# Mutations in an antibody Fv against a cupin domain protein

The target, a cupin type-2 domain-containing protein from Actinomycetes: MLVTGDSAARHEFGGFEFRPLAVPSTGSTEIALWTVDVPEGGDGTPHSASKEEVFYVLSGSVTIQGQTAGPGDAIVVPPNTELSLTGGPARVVVATSVGITGTLADGRTITPPWSV

The starting Fv: VH: EVQLVQSGAEVKKPGASVKVSCKASGYTFTDSLIHWVRQAPGQGLEWIGGIHARSGVIKYRQKFQGRVTMTADTSTSTVYMELSSLRSEDTAVYYCARDEIQEGTDDTFIGFDVWGQGTLVTVSS VL: DVQVTQSPSSLSASVGDRVTITCRSSQSLKFFFGKNVLSWYLHKPGKAPQLLIYEGSNRASGVPDRFSGSGSGTDFTLTISSLQPEDFATYYCMQFYNFIYTFGQGTKVEIK

Backbone model:
Amino acid sequence: MLVTGDSAARHEFGGFEFRPLAVPSTGSTEIALWTVDVPEGGDGTPHSASKEEVFYVLSGSVTIQGQTAGPGDAIVVPPNTELSLTGGPARVVVATSVGITGTLADGRTITPPWSV
Amino acid sequence: EVQLVQSGAEVKKPGASVKVSCKASGYTFTDSLIHWVRQAPGQGLEWIGGIHARSGVIKYRQKFQGRVTMTADTSTSTVYMELSSLRSEDTAVYYCARDEIQEGTDDTFIGFDVWGQGTLVTVSS
Amino acid sequence: DVQVTQSPSSLSASVGDRVTITCRSSQSLKFFFGKNVLSWYLHKPGKAPQLLIYEGSNRASGVPDRFSGSGSGTDFTLTISSLQPEDFATYYCMQFYNFIYTFGQGTKVEIK
């Protein structure tokens, strides 16, 4: 099924905008994919994820785990590894597995709405 | 009945430490964070920090970093807060409070829905 | 730390009056799912604080419907639609931002 970027749901969090493209609610069963728009001077919430994430930069510049990436670059973050997205502005594709959960800095677990 | 029961009042001298306990009952202890909040005479409520009961992960207000230690004992469903290098300004009633974790697709942040009865800590020379 | 300013610091009112208390944060309190992580508490001398409102507008269990919360982002309001004798207390908002909880300085409500 085609999911266009203009028709994707939008989830805002701290100035970051998440657009799910391939997720369970749009028909995906194994792989999850969304975009995140990182605002200028973005300072994302530190967290870890239960599954591996790949961050592919479509445009702009973002810093993840002290590494600054630009268009065409990819960063692989293993499961249960703390990260945050900083810097911006940028548009980043996130690819991961269905069922991913996040663990926040205070230890509580959440299910991102852009992943289901 | 969900309850948090705290240890009794303490009188301490400047420079000493105090350890206050908070025993939880009536719910699944590991499905919560426990926070500590104090009120000094004539002052408002002040959050000190919190601990995730299952994992032991802690967060402290920067002002208390280095002087406060929080621990959780899941076998007794008890959280402890220890405050060291006490000063007269630390005289206050200390409360523990539950922050219940609701996991799922619509995670809810209920705030501090259950509170202990308070523990008066007096610091005087 | 993100600041939160509560006003007024005190007020006097009669039974039956509408009371409004405001809380303003220096940062938007929107969190996951667009939720405004701001809560309101009632505190009487000699008693533990009591949760009234969570996530900006939701009444906690057992709280009378004369208490309501509103607002979003940075500006939040607690309203008591018809003040009762048992509502004399100090009221606090509490914000959550970047895993730090911060109380407002409190509003003492005195019944004439």

All structures and binding effects here are model predictions, with no experiment behind them. Numbering runs sequentially along each chain, without an antibody scheme. Binder residues carry VH or VL, and unprefixed residues belong to the target.

The site centres on the target's A105–D106 loop and the strand residues around it, L104, G107 and R108. At the start, VH L33 and CDR-H2 lie against this stretch, and VH D99 forms a salt bridge with R108. Phenylalanines of CDR-L1 and CDR-L3 cover a largely nonpolar surface that includes F13, L104, I110, P112 and P113.

Variant 1. For VH K59M + VL F32S, the model expects binding to fall sharply from the starting level. VH K59 lies against A105 and D106, while VL F32 covers F13, L104 and I110. The mutations remove a positive charge near an aspartate and an aromatic ring from a hydrophobic patch. Either could matter, but the variant cannot be placed reliably and neither change is tested alone.

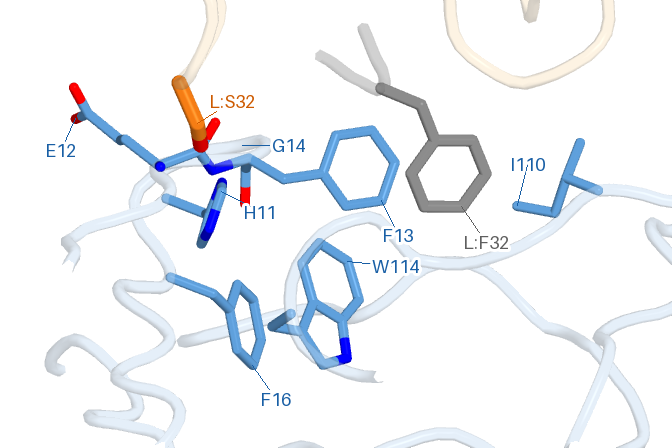
VL F32S is overlaid on the earlier pose near F13 and I110, with the old side chain gray, the new one orange and target residues blue. Here and below, any dashes link polar atoms that lie close in one sampled model; the text counts only contacts that most of the models share.

Variant 2. With VH L33F, predicted binding comes out far weaker than for the starting design, still the current lead. The leucine, in CDR-H1, fits against D106 and R108. There is no dependable pose with phenylalanine, so it is only an inference that the larger, rigid ring lacks room.

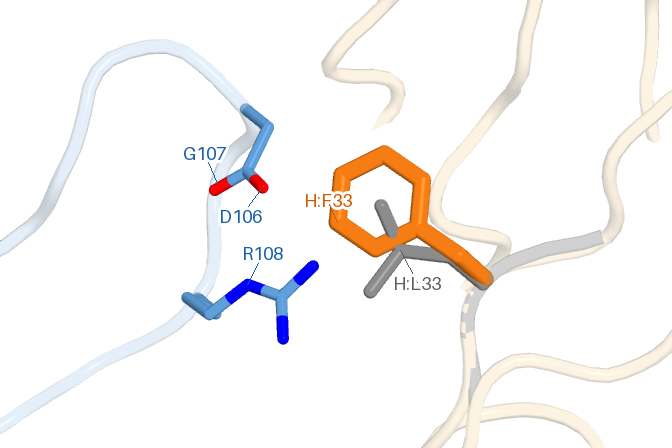
VH L33F is overlaid on the earlier pose beside D106, G107 and R108.

Variant 3. The VL F31W variant is assessed next, and its modelled binding is stronger than that of the current lead. Phenylalanine touches F13 and L104, whereas tryptophan rests on T45, hydrogen-bonds to it, and makes a backbone-to-backbone hydrogen bond with G14. Indole offers a polar NH as well as an aromatic face, which may suit this edge of the patch. VH T105 also reaches T111, although VL F32 leaves I110 and VL F99 leaves T45 and A105. The mutation is carried forward.

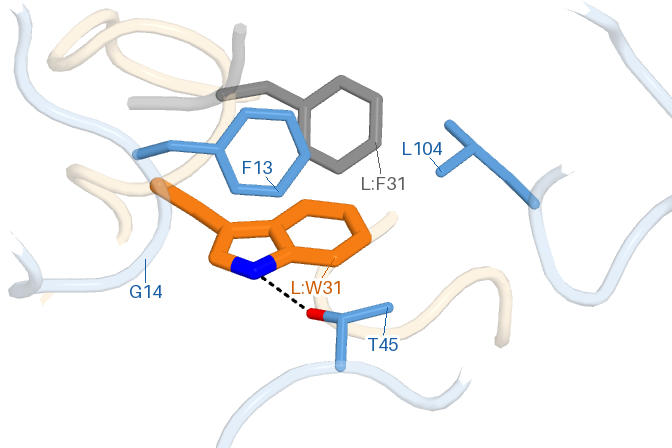
VL F31W is shown with F13, G14, T45 and L104.

Variant 4. For VH H52T, binding is expected to fall. In the current lead, this CDR-H2 histidine lies against G107 and R108. Threonine keeps G107 and hydrogen-bonds to the D106 backbone, but no longer reaches R108. Elsewhere, VH T105 moves from T111 to P113 and VL Y101 gains a hydrogen bond to R108. The lost packing may outweigh the new bonds in this background.

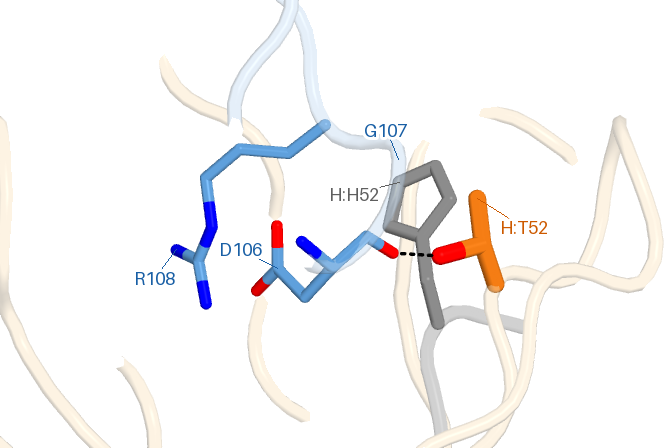
VH H52T is shown with D106, G107 and R108.

Variant 5. With VH S55I, computed binding is weaker than for the current lead. Serine only grazes G107, and isoleucine makes fuller contact. However, VH I101 and VH F109 come away from R108, and VH T105 from T111. Extra bulk in CDR-H2 seems to cost CDR-H3 its fit.

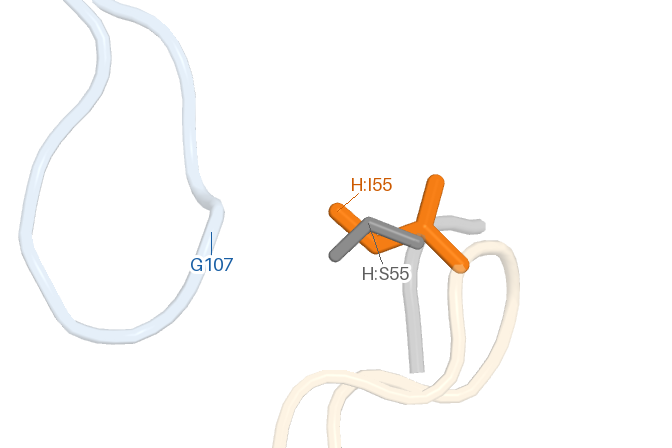
VH S55I is shown next to G107.

Variant 6. Here the variant is VH L33Y + VH H52Q, and its predicted binding is far weaker than the current lead's. The original pair spans D106, G107 and R108, while the replacements yield no trustworthy structure. Another ring at VH 33 could explain this, as in variant 2, but the glutamine may contribute too.

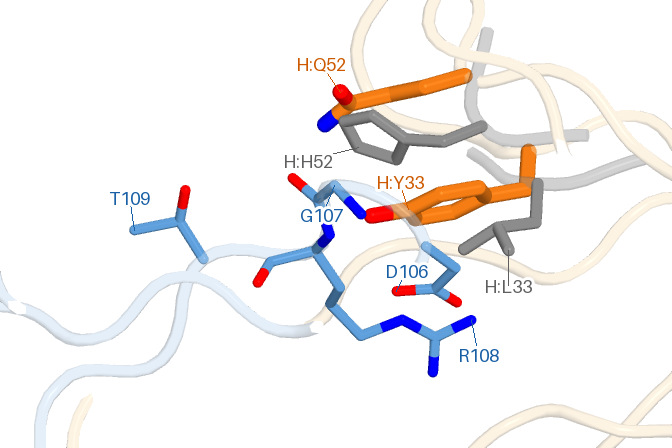
VH L33Y + VH H52Q is shown with D106, G107, R108 and T109.

Variant 7. For VH L33F, now alongside VL F31W, the model again expects binding to drop steeply. Leucine still meets D106 and R108 in the current lead, and the phenylalanine variant again cannot be positioned with confidence. The repeat suggests a local size or shape limit that the VL mutation does not relieve.

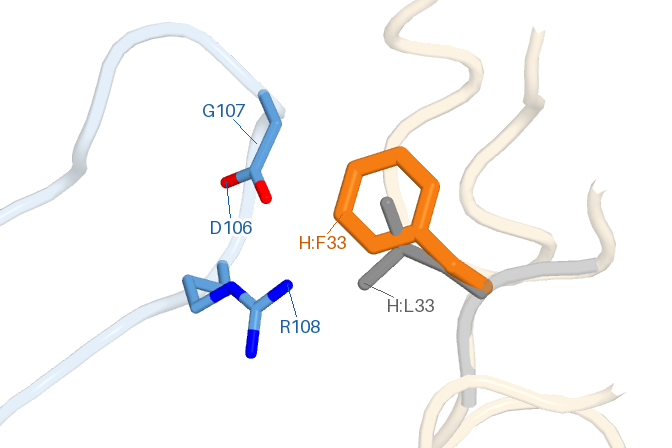
VH L33F is superimposed on the earlier pose with D106, G107 and R108.

Variant 8. With VL F99M, modelled binding comes out weaker than for the current lead. The CDR-L3 ring sits on L104 and D106. Methionine retains those contacts and adds A105, but the pose shifts: VL W31 reaches F13, and VL F32 trades L104 for I110 and P113. A flexible chain may locate the Fv less well than a flat ring does.

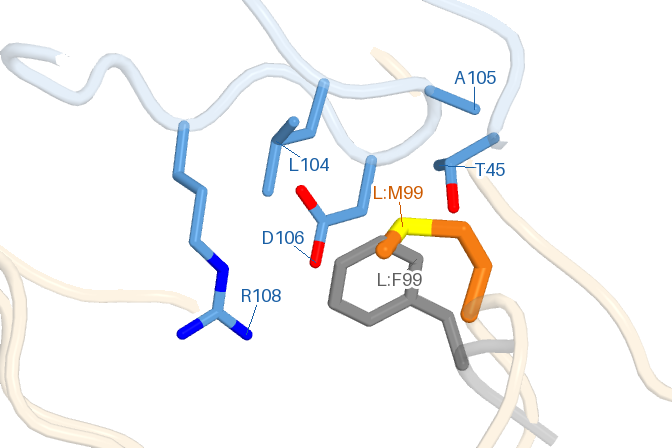
VL F99M is shown among T45, L104, A105, D106 and R108.

Variant 9. Next comes VH H52G, whose computed binding is far weaker than that of the current lead. Glycine gives up histidine's packing on G107 and R108 and makes no lasting contact of its own. It probably leaves a gap and loosens CDR-H2, and the added contact between VL F99 and A105 does not compensate.

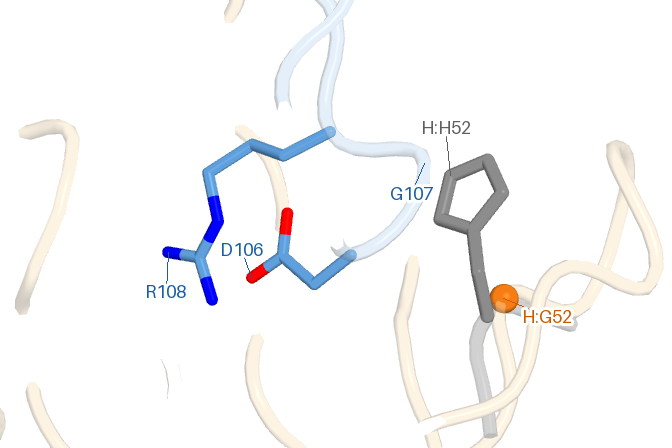
VH H52G is shown with D106, G107 and R108.

Variant 10. For VL G34N, the model expects binding to fall. Asparagine preserves glycine's backbone hydrogen bond with E12 and adds packing there. Gains elsewhere include hydrogen bonds from VH D107 to T111 and from VL Y101 to R108, while VH K59 loses D106 and VH T105 loses T111. These mixed changes do not clearly explain the decline.

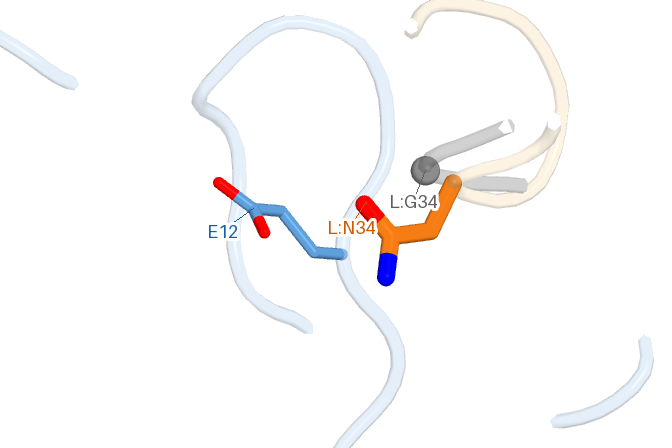
VL G34N is shown beside E12.

Variant 11. With VL F99K, predicted binding is far weaker than for the current lead. The ring that covers L104 and D106 is gone, and no reliable pose emerges. Lysine might in principle pair with D106, but burying a charge beside L104 is probably costly. Like methionine, it also lacks a flat face.

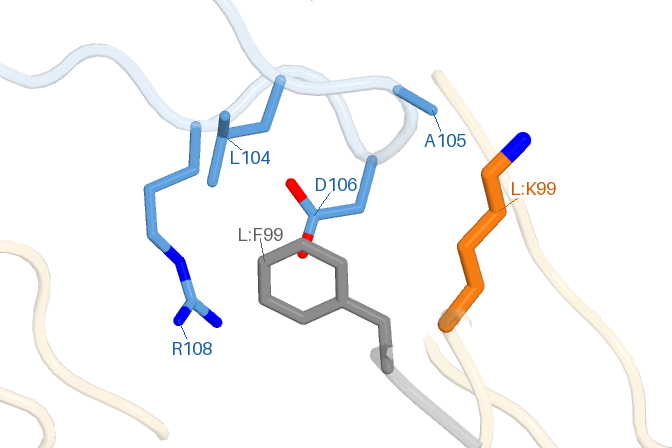
VL F99K is shown with L104, A105, D106 and R108.

Variant 12. The VH G104E variant has modelled binding on par with that of the current lead. Glycine merely brushes I110 and T111, and glutamate finds no consistent partner. VH T105 loses T111 at little apparent cost. VH 104 seems peripheral, and the lead keeps its glycine.

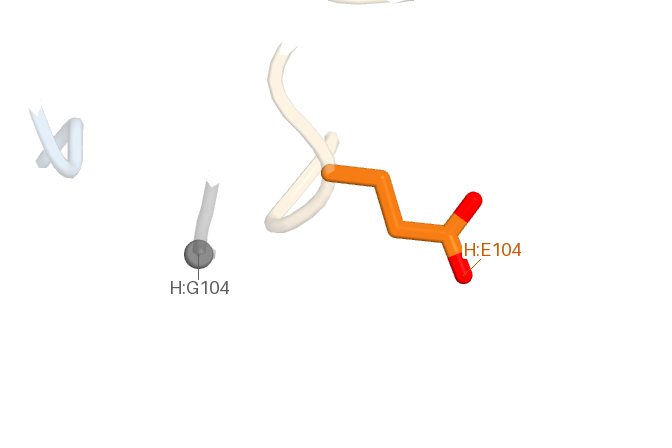
VH G104E is shown with the old binder overlaid on the new pose and no target residue near enough to draw.

Variant 13. For VH D99W + VH F109Y, binding is expected to fall heavily. Both original residues engage R108, the aspartate through its salt bridge and the phenylalanine through packing. Replacing the counter-charge with a bulky neutral ring is a plausible cause, but with no credible pose and no single mutants, the tyrosine's share is unknown.

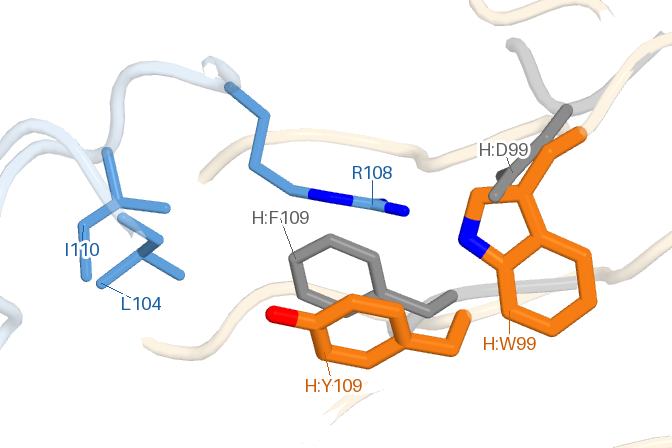
VH D99W + VH F109Y is overlaid on the earlier pose near L104, R108 and I110.

Variant 14. With VH D107Y + VL G34D, computed binding comes out stronger than for the current lead. VH D107 has no stable contact in that lead, whereas tyrosine lies against P113, which VH T105 now also touches. Aromatic faces often pack well on proline rings. At VL 34, glycine's backbone bond with E12 gives way to aspartate touching F13 and hydrogen-bonding to the G14 backbone. Their contributions cannot be separated, and both mutations are carried forward.

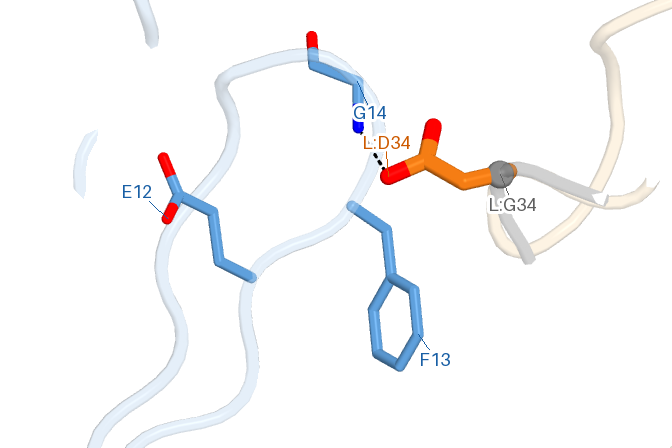
VL G34D is shown with E12, F13 and G14, the old binder overlaid on the new pose.

Variant 15. VH H52T is assessed again, and its predicted binding is stronger than that of the current lead. Histidine's hydrogen bond to the G107 backbone is replaced by threonine's to the D106 backbone. Unlike in variant 4, threonine keeps the packing on both G107 and R108, and VH S55 takes over the G107 hydrogen bond. VL W31 also gains F13, and VL F32 moves from L104 to R108. The mutations from variant 14 apparently let the smaller residue settle differently, and it is kept.

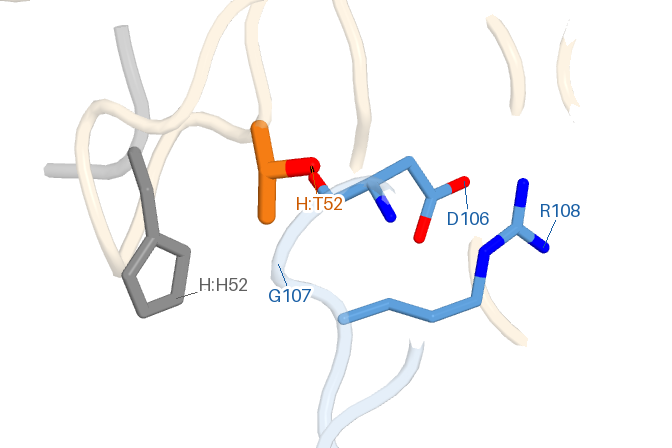
VH H52T is shown against D106, G107 and R108.

The best design overall is variant 15, carrying VH H52T + VH D107Y + VL F31W + VL G34D, and it is predicted to bind far better than the start.

Its sequence: VH: EVQLVQSGAEVKKPGASVKVSCKASGYTFTDSLIHWVRQAPGQGLEWIGGITARSGVIKYRQKFQGRVTMTADTSTSTVYMELSSLRSEDTAVYYCARDEIQEGTDYTFIGFDVWGQGTLVTVSS VL: DVQVTQSPSSLSASVGDRVTITCRSSQSLKWFFDKNVLSWYLHKPGKAPQLLIYEGSNRASGVPDRFSGSGSGTDFTLTISSLQPEDFATYYCMQFYNFIYTFGQGTKVEIK

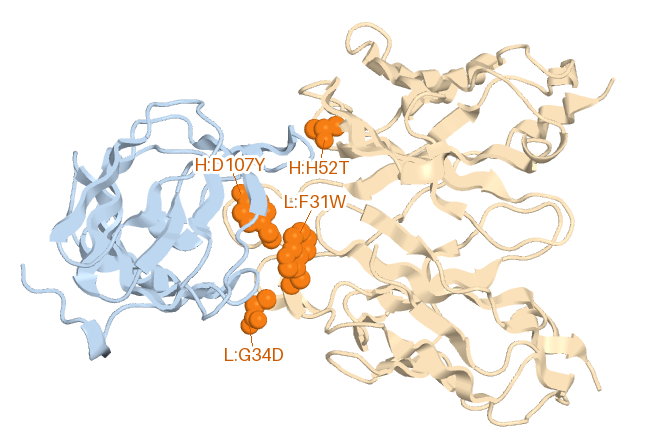
The whole final complex is shown with the target pale blue, the binder pale orange and the side chains that differ from the start as orange spheres.

Around D106–R108, the predictions favor a close fit and a counter-charge: leucine at VH 33, serine at VH 55, and aspartate at VH 99 facing the arginine. VH 52 does best with a side chain that reaches both G107 and R108, and threonine beats histidine only with VH D107Y + VL G34D present.

Across the nonpolar surface, they favor aromatic rings. In the final model, VL W31, VL F32 and VL F33 gather around F13, and VL F99 covers T45 and L104–D106. VH Y107 now lies on I110 and hydrogen-bonds to the T111 backbone. Its companion VL D34 bonds to the E12 backbone but brings like charges close, so aspartate is not necessarily ideal there.

The predictions disfavor rings at VH 33, glycine at VH 52, isoleucine at VH 55, asparagine at VL 34 and flexible or charged replacements at VL 99. They also caution against giving up VL F32 or VH D99, though that evidence comes only from paired mutations.